Designing a minibinder against a Caldicellulosiruptor response regulator receiver protein

A phenylalanine on one of the target's helices is the landmark of this site on a response regulator receiver protein from Caldicellulosiruptor. Around it lie other greasy side chains, an aspartate and a proline-bearing loop.

Target sequence: MKVCIVDDAQFIRVMLKDIFTSLGHQVVAEFCSASPLIEEIEDLKPDIITLDITMPDIDGLTATRIIKNILPETHVIIISAISQPDIEKEAKKCGAFEFIRKPFSKLAIEHVLKQIEEEQNSKNGAVR

Starting minibinder, 90 residues: GYSEEDIELLRSMSAKAAVFFVWEYMFDKAVEEGEDPEEIYRKGEAFYNSVDDEETDPVEAFRQMLELLGGDEEDREEVMRRIRERRANQ

In silico complex, binder last:
């Protein structure tokens, strides 16, 4: 799957890229903030976008709503140090596929990717 | 040394969380100083994956990661400041 990574921390982008690549996915772009992604999103057509909530230009909840309006089929994964239940509920309400707390693991990312695959298989009907 | 306040803060989180903050800081420092962050990333990754939250003291894990990555007392103090800043902003 094609992945875009949005986080202002270089360490987080390096860690996510390493994880996605090791799981056989392609990171097609990385951004420090949401606005540059949103400008390019229709050309990139990513299958997956990871977003931090706290960003300097547009917060990740607002960015999720904008992204899902432009590209409804993309799966938005919120990855955040903020993990209170109200924030997670709000992320899902904005259209996020899943919410992952920092610090995260390869297993947590892999689990979410399997859920995306299961959803895609259900939409395509039964696989023989 | 570690102050009682620092020990209490570190023990309020998982061992993985404690070492993650050291790992991230030492990576950022390497980038800032024009050093090779890849070595810091790989050393930290191996240790981070080895940490068992149920069996590891967050304070000891923090100390071991800091030593592994070549951090000194100033680095320790800066990591603790960053942890406090992030908690104040949540």
């Amino acid at each position: 799957m094609k992945v875009c990574i949005v986080d202002d921390a270089q360490f987080i982008r390096v860690m996510l890229k390493d994880i996605f690549t090791s799981l056989g996915h392609q990171v097609v772009a990385e951004f420090c903030s949401a606005s540059p992604l949103i400008e390019e999103i229709e050309d990139l057509k990513p299958d997956i976008i990871t977003l931090d909530i706290t960003m300097p230009d547009i917060d990740g909840l607002t960015a999720t709503r904008i992204i899902k309006n432009i590209l409804p089929e993309t799966h938005v994964i919120i990855i955040s140090a903020i993990s209170q239940p109200d924030i997670e509920k709000e992320a899902k309400k904005c259209g996020a596929f899943e919410f992952i707390r920092k610090p995260f693991s390869k297993l947590a990312i892999e689990h979410v990717l399997k859920q995306i695959e299961e959803e895609q298989n259900s939409k395509n009907g039964a696989v023989r | 040394g570690y102050s009682e306040e620092d020990i209490e803060l570190l023990r309020s989180m998982s061992a993985k969380a404690a070492v993650f903050f050291v790992w991230e800081y030492m990576f950022d420092k390497a980038v800032e100083e024009g050093e090779d962050p890849e070595e810091i990333y790989r050393k930290g990754e191996a240790f981070y994956n080895s940490v068992d939250d149920e069996e590891t003291d967050p304070v000891e894990a923090f100390r071991q990661m800091l030593e592994l990555l070549g951090g000194d007392e100033e680095d320790r103090e800066e990591v603790m400041r960053r942890i406090r800043e992030r908690r104040a902003n949540q």

All structures and binding effects here come from computation, not from experiment.

At the start, binder helix 2 covers that phenylalanine, target F11, and reaches target P103, while binder helix 3 runs past target V14, M15 and D18. Each variant is compared with the parent, meaning the best design so far. Mutations are always in the binder, and the residues they contact are the target's.

1. K16F, N49W and Q64E replace residues with no steady target contact, and E45R replaces a glutamate close to the like-charged target D18. This variant is expected to be a much stronger binder and becomes the parent. R45 forms a salt bridge with D18, F16 lies against target P103 and F104, and W49 against target D18 and K106, while E64 stays out of contact. Turning repulsion into attraction and burying more surface probably both help, though their shares can't be separated.

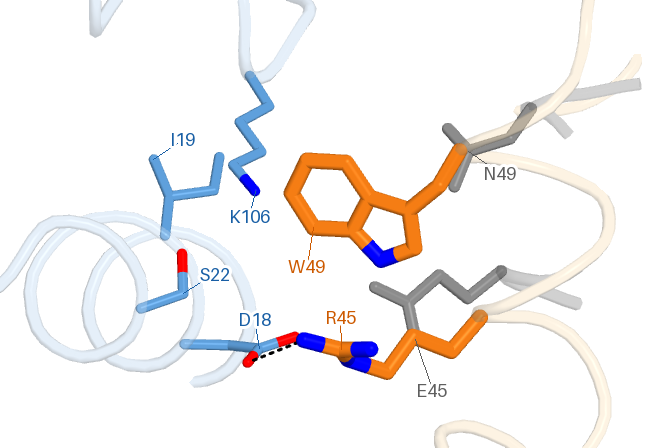
N49W and E45R by target D18, I19, S22 and K106, with old side chains gray, new ones orange and target residues blue. Each close-up shows one of several predicted models, with close polar atoms joined by dashes; the text follows the consensus of the predictions, so the two can differ.

2. W23M changes a residue resting on target F11, and E38L one that grazes target V14. The pair is expected to reduce affinity, so the parent stays. M23 still meets F11 and L38 settles against V14, but binder Y41 loses F11 and binder R45 keeps its salt bridge with less packing. That loosening nearby may be the cost.

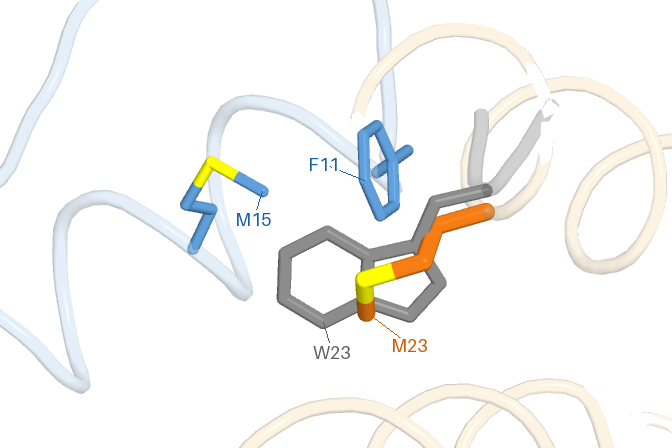
W23M by target F11 and M15.

3. F21D alters a ring at the edge of target P103. Y41L removes a tyrosine that touches target F11, V14, M15 and D18, hydrogen bonding to the last, and R45F removes the salt-bridging arginine. A much weaker binder is expected. D21 makes no steady contact, L41 keeps only F11 and V14, and F45 merely leans on D18. Leaving that carboxylate without either polar partner is the likely problem.

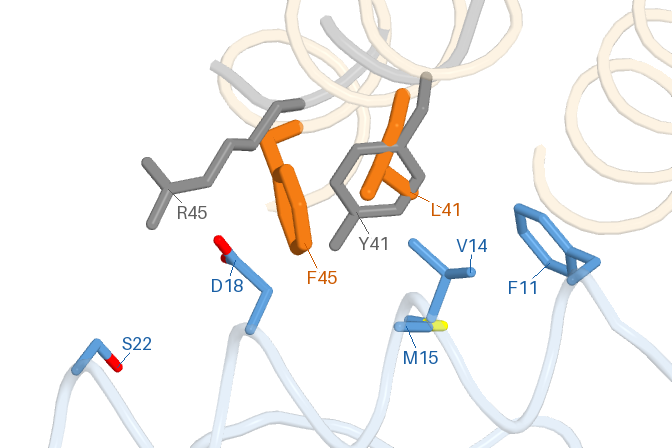
Y41L and R45F by target F11, V14, M15, D18 and S22.

4. F21Y changes the ring grazing target P103, and V22A a residue with no steady contact. Affinity is expected to stay about the same, and neither is kept. Y21 also just brushes P103, and A22 makes no contact.

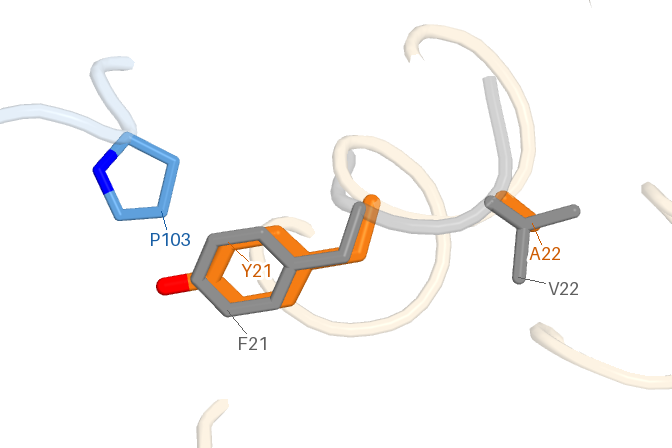
F21Y and V22A near target P103.

5. A17G trims the methyl group resting on target P103, while R45F replaces the partner of target D18. Together they are expected to reduce affinity sharply. Both new residues hardly reach those targets. The lost salt bridge probably matters, and glycine may also destabilize helix 2.

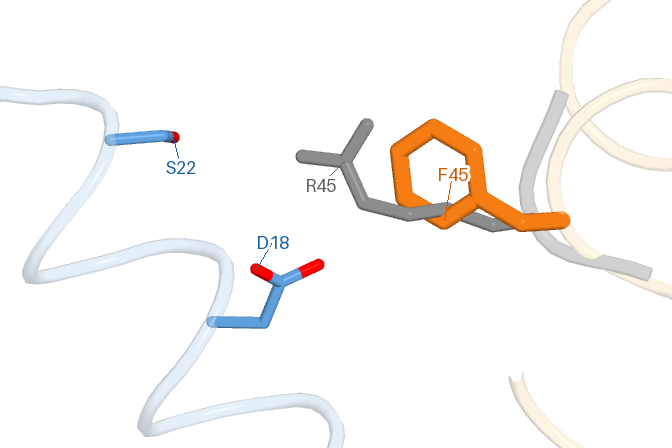
R45F by target D18 and S22.

6. E38L, at the fringe of target V14, comes with E78K, away from the interface. The variant is expected to bind about as well as the parent, which stays. L38 sits against V14 and K78 makes no steady contact, so extra grease here seems to buy little.

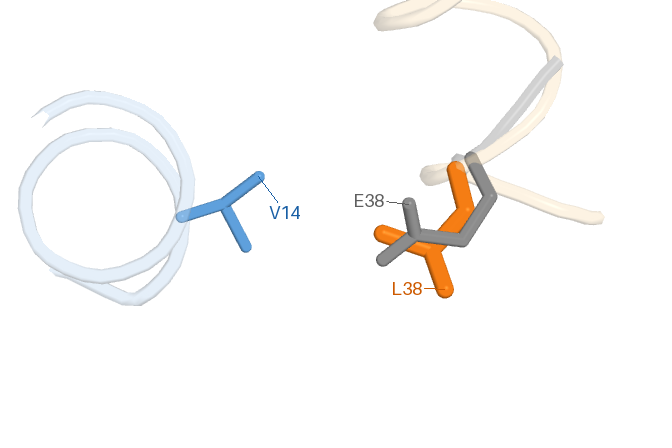
E38L by target V14.

7. F20N replaces a ring nestled among target F11, I12, M15 and P103. With it come E24D, on target F11, and E38L, near target V14. This is expected to be a far weaker binder. N20 retains only P103, while D24 keeps F11 and L38 meets V14. Since E38L looked harmless in variant 6, the emptied hydrophobic pocket is the main suspect.

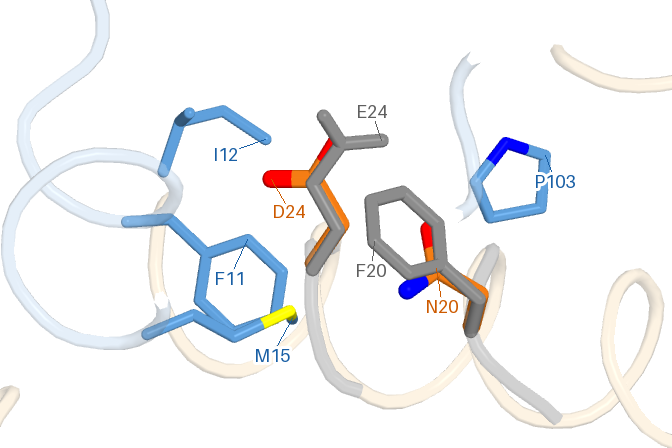
F20N and E24D by target F11, I12, M15 and P103.

8. F27I swaps the ring covering target Q10, F11 and V14, E38H alters the residue skimming V14, and R45L removes the bridge to target D18. A large drop in affinity is expected. The model cannot place this binder reliably, so there are no new contacts to read. Losing an aromatic contact and a charge pair together may be too much.

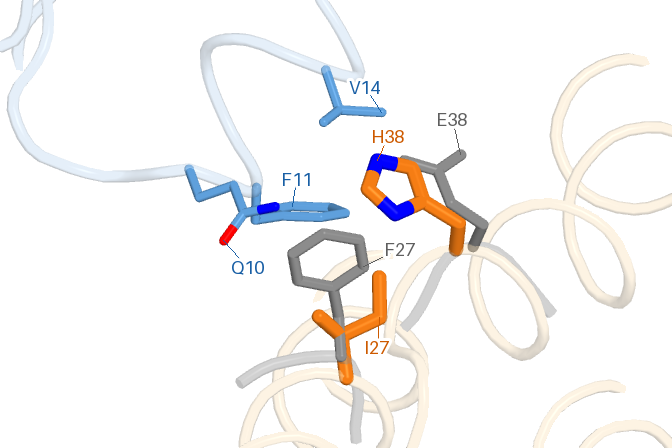
F27I and E38H by target Q10, F11 and V14.

9. S14P changes a loop residue with no steady target contact, and F21Y changes the ring just reaching target P103. The pair is expected to enhance affinity and is carried forward. Y21 now sits properly against P103, while P14 makes no steady contact. F21Y showed no gain alongside V22A, so proline may help by stiffening the loop before helix 2, but that is untested on its own.

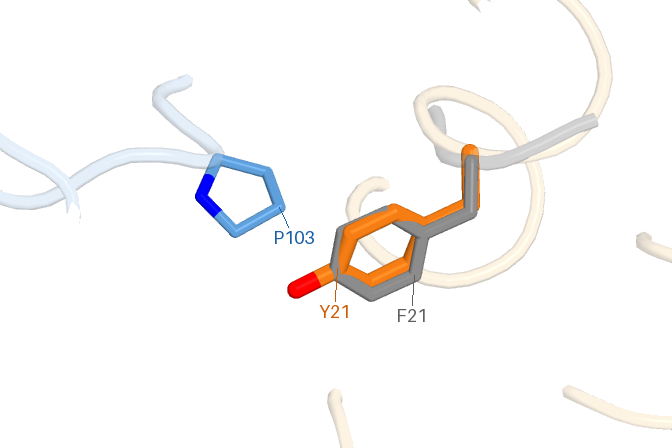
F21Y by target P103.

10. F20V and F27N replace the rings flanking target F11, E38D shortens the residue near target V14, and R45L removes the partner of target D18. The result is expected to be a much weaker binder. V20 holds only P103, N27 only F11, D38 nothing, and L45 scarcely reaches D18. Binder Y48 gains a hydrogen bond to the backbone of target K106, apparently little compensation for such widespread losses.

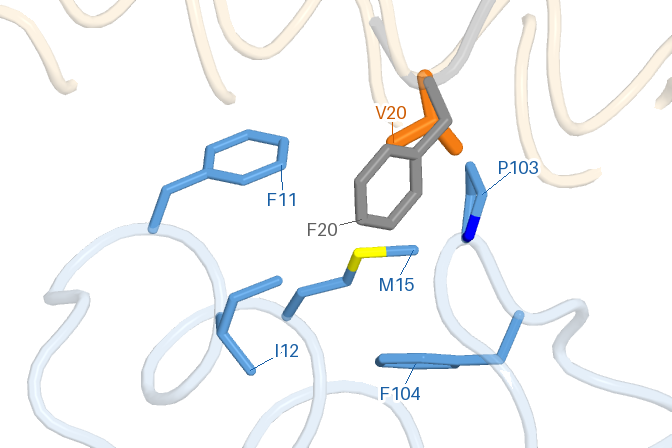
F20V by target F11, I12, M15, P103 and F104.

11. S12G alters a residue outside the interface, and F16K removes the ring on target P103, F104 and S105. F27Y modifies the ring over target Q10, F11 and V14, and R45E reverses the charge facing target D18. These are expected to reduce affinity greatly. Y27 hydrogen bonds to Q10 but loses V14, K16 only grazes P103, and binder W49 loses target S22. E45 again puts like charges together, so undoing part of variant 1 probably explains much of the drop.

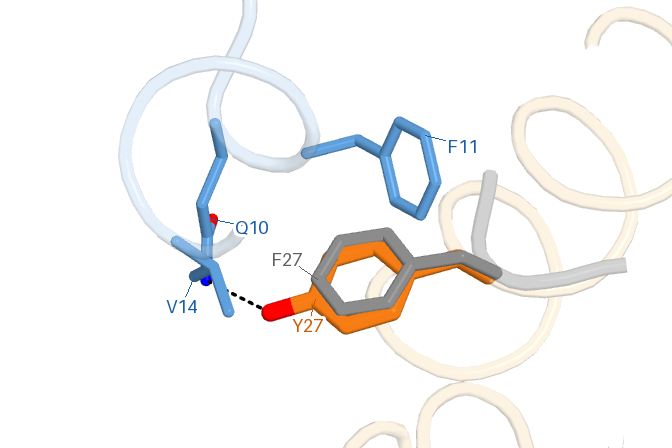
F27Y by target Q10, F11 and V14.

12. W23M changes the residue on target F11, Y41H the tyrosine spanning target F11, V14, M15 and D18, and F47I a residue with no steady contact. This variant is expected to be a stronger binder and is the new parent. H41 keeps V14 and the hydrogen bond to D18, while M23 touches both F11 and M15. Binder F20 trades M15 for target F104, and binder E38 now meets V14. W23M fared differently in variant 2, so its effect may depend on neighbors such as the smaller ring at 41.

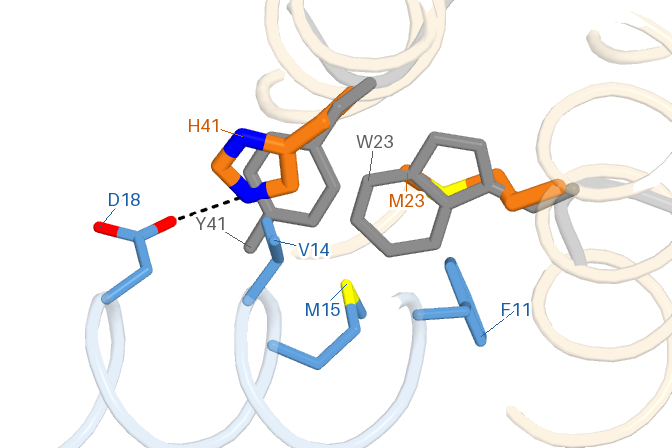
Y41H and W23M by target F11, V14, M15 and D18.

13. F20R replaces the ring among target F11, I12, P103 and F104. It comes with Y21E, on target P103, M23N, on target F11 and M15, and Q90V, which skims target A81, S83 and Q84. A far weaker binder is expected. No trustworthy bound structure emerges, plausibly because charged and polar groups now face a greasy surface.

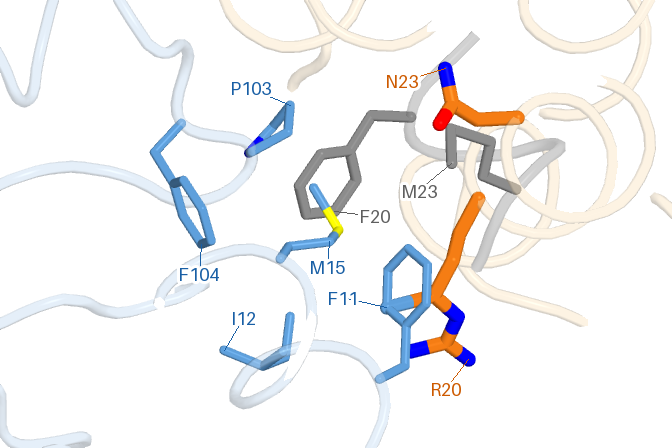
F20R and M23N by target F11, I12, M15, P103 and F104.

14. F20E changes that same ring, and E24Y a residue lying on target F11. The mutations are expected to reduce affinity severely. The binder's placement is again uncertain, but burying a carboxylate among hydrophobic side chains would likely be costly.

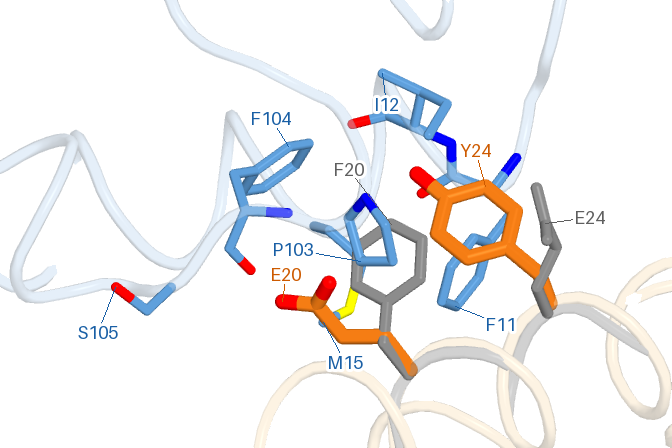
F20E and E24Y, laid onto the parent's pose, by target F11, I12, M15, P103, F104 and S105.

15. E24G, E38L and R45I replace residues touching target F11, V14 and D18 respectively, and Q90W enlarges the terminal residue near target A81, S83 and Q84. The variant is expected to be a weaker binder. W90 hydrogen bonds to S83 and rests on S83, Q84 and target R101, L38 keeps V14, and I45 touches target M15 and D18. However, the salt bridge is gone and G24 nearly loses F11, which probably outweighs the additions.

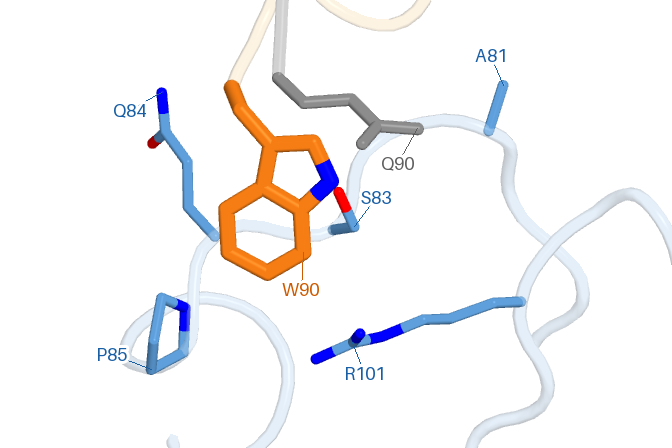
Q90W by target A81, S83, Q84, P85 and R101.

16. F16M replaces the ring on target P103, F104 and S105, F20W enlarges the ring between target F11 and P103, and H41Y restores tyrosine by target V14 and D18. They are expected to reduce affinity. M16 keeps the same neighbors, W20 adds target M15 and K102, Y41 adds M15, and binder Y48 gains S105. Meanwhile binder M23 loses M15 and binder W49 loses target I19. Crowding is possible, but the contacts don't clearly explain the result.

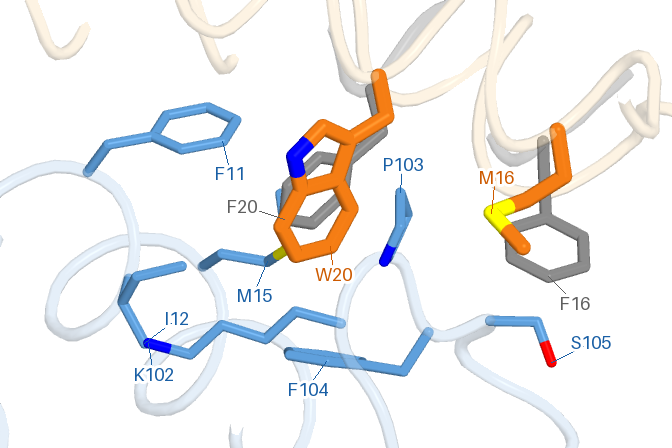
F20W and F16M by target F11, I12, M15, K102, P103, F104 and S105.

17. F16K removes the ring on the target's P103 loop, and M23F changes the residue on target F11 and M15. D28N sits at the fringe of F11, and E64Q has no steady contact. This is expected to be a much weaker binder. K16 keeps only P103 and F23 only F11. Binder A17 loses P103, F20 loses F104 and E38 loses V14, although binder P37 gains target Q10. The grip on the loop seems to loosen without the ring at 16.

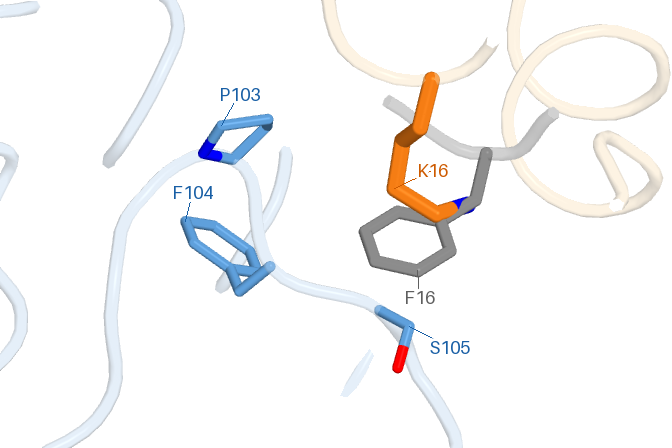
F16K by target P103, F104 and S105.

The best design overall is variant 12, which is expected to be a much stronger binder than the start and has a confidently predicted interface. It carries S14P, K16F, F21Y, W23M, Y41H, E45R, F47I, N49W and Q64E.

Final sequence: GYSEEDIELLRSMPAFAAVFYVMEYMFDKAVEEGEDPEEIHRKGRAIYWSVDDEETDPVEAFREMLELLGGDEEDREEVMRRIRERRANQ

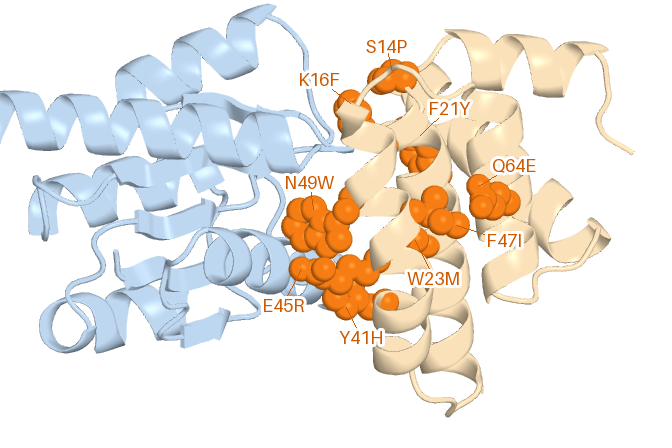
The final complex, with the target pale blue, the binder pale orange and side chains that differ from the start as orange spheres.

Every variant combines mutations, so the lessons for single positions are inferences. The predictions favor hydrophobic cover for target F11 and its neighbors, supplied by binder F20, M23 and F27. Position 20 looks especially demanding, since every variant with a smaller, charged or larger residue there is expected to be a weaker binder. Along the target's P103 loop, they favor an aromatic ring at binder 16, supported by A17 and Y21, with binder Y48 hydrogen bonding to the backbone of target F104.

For target D18, the predictions favor a positive charge at binder 45 and a hydrogen-bonding ring at 41, with binder W49 covering the adjacent surface out to target K106. Avoid an acid or a hydrophobe at 45, lysine at 16, and polar groups at 20. Extra contacts at binder 38 or 90 show no predicted gain in these variants, so keep the aromatic contacts and the salt bridge first.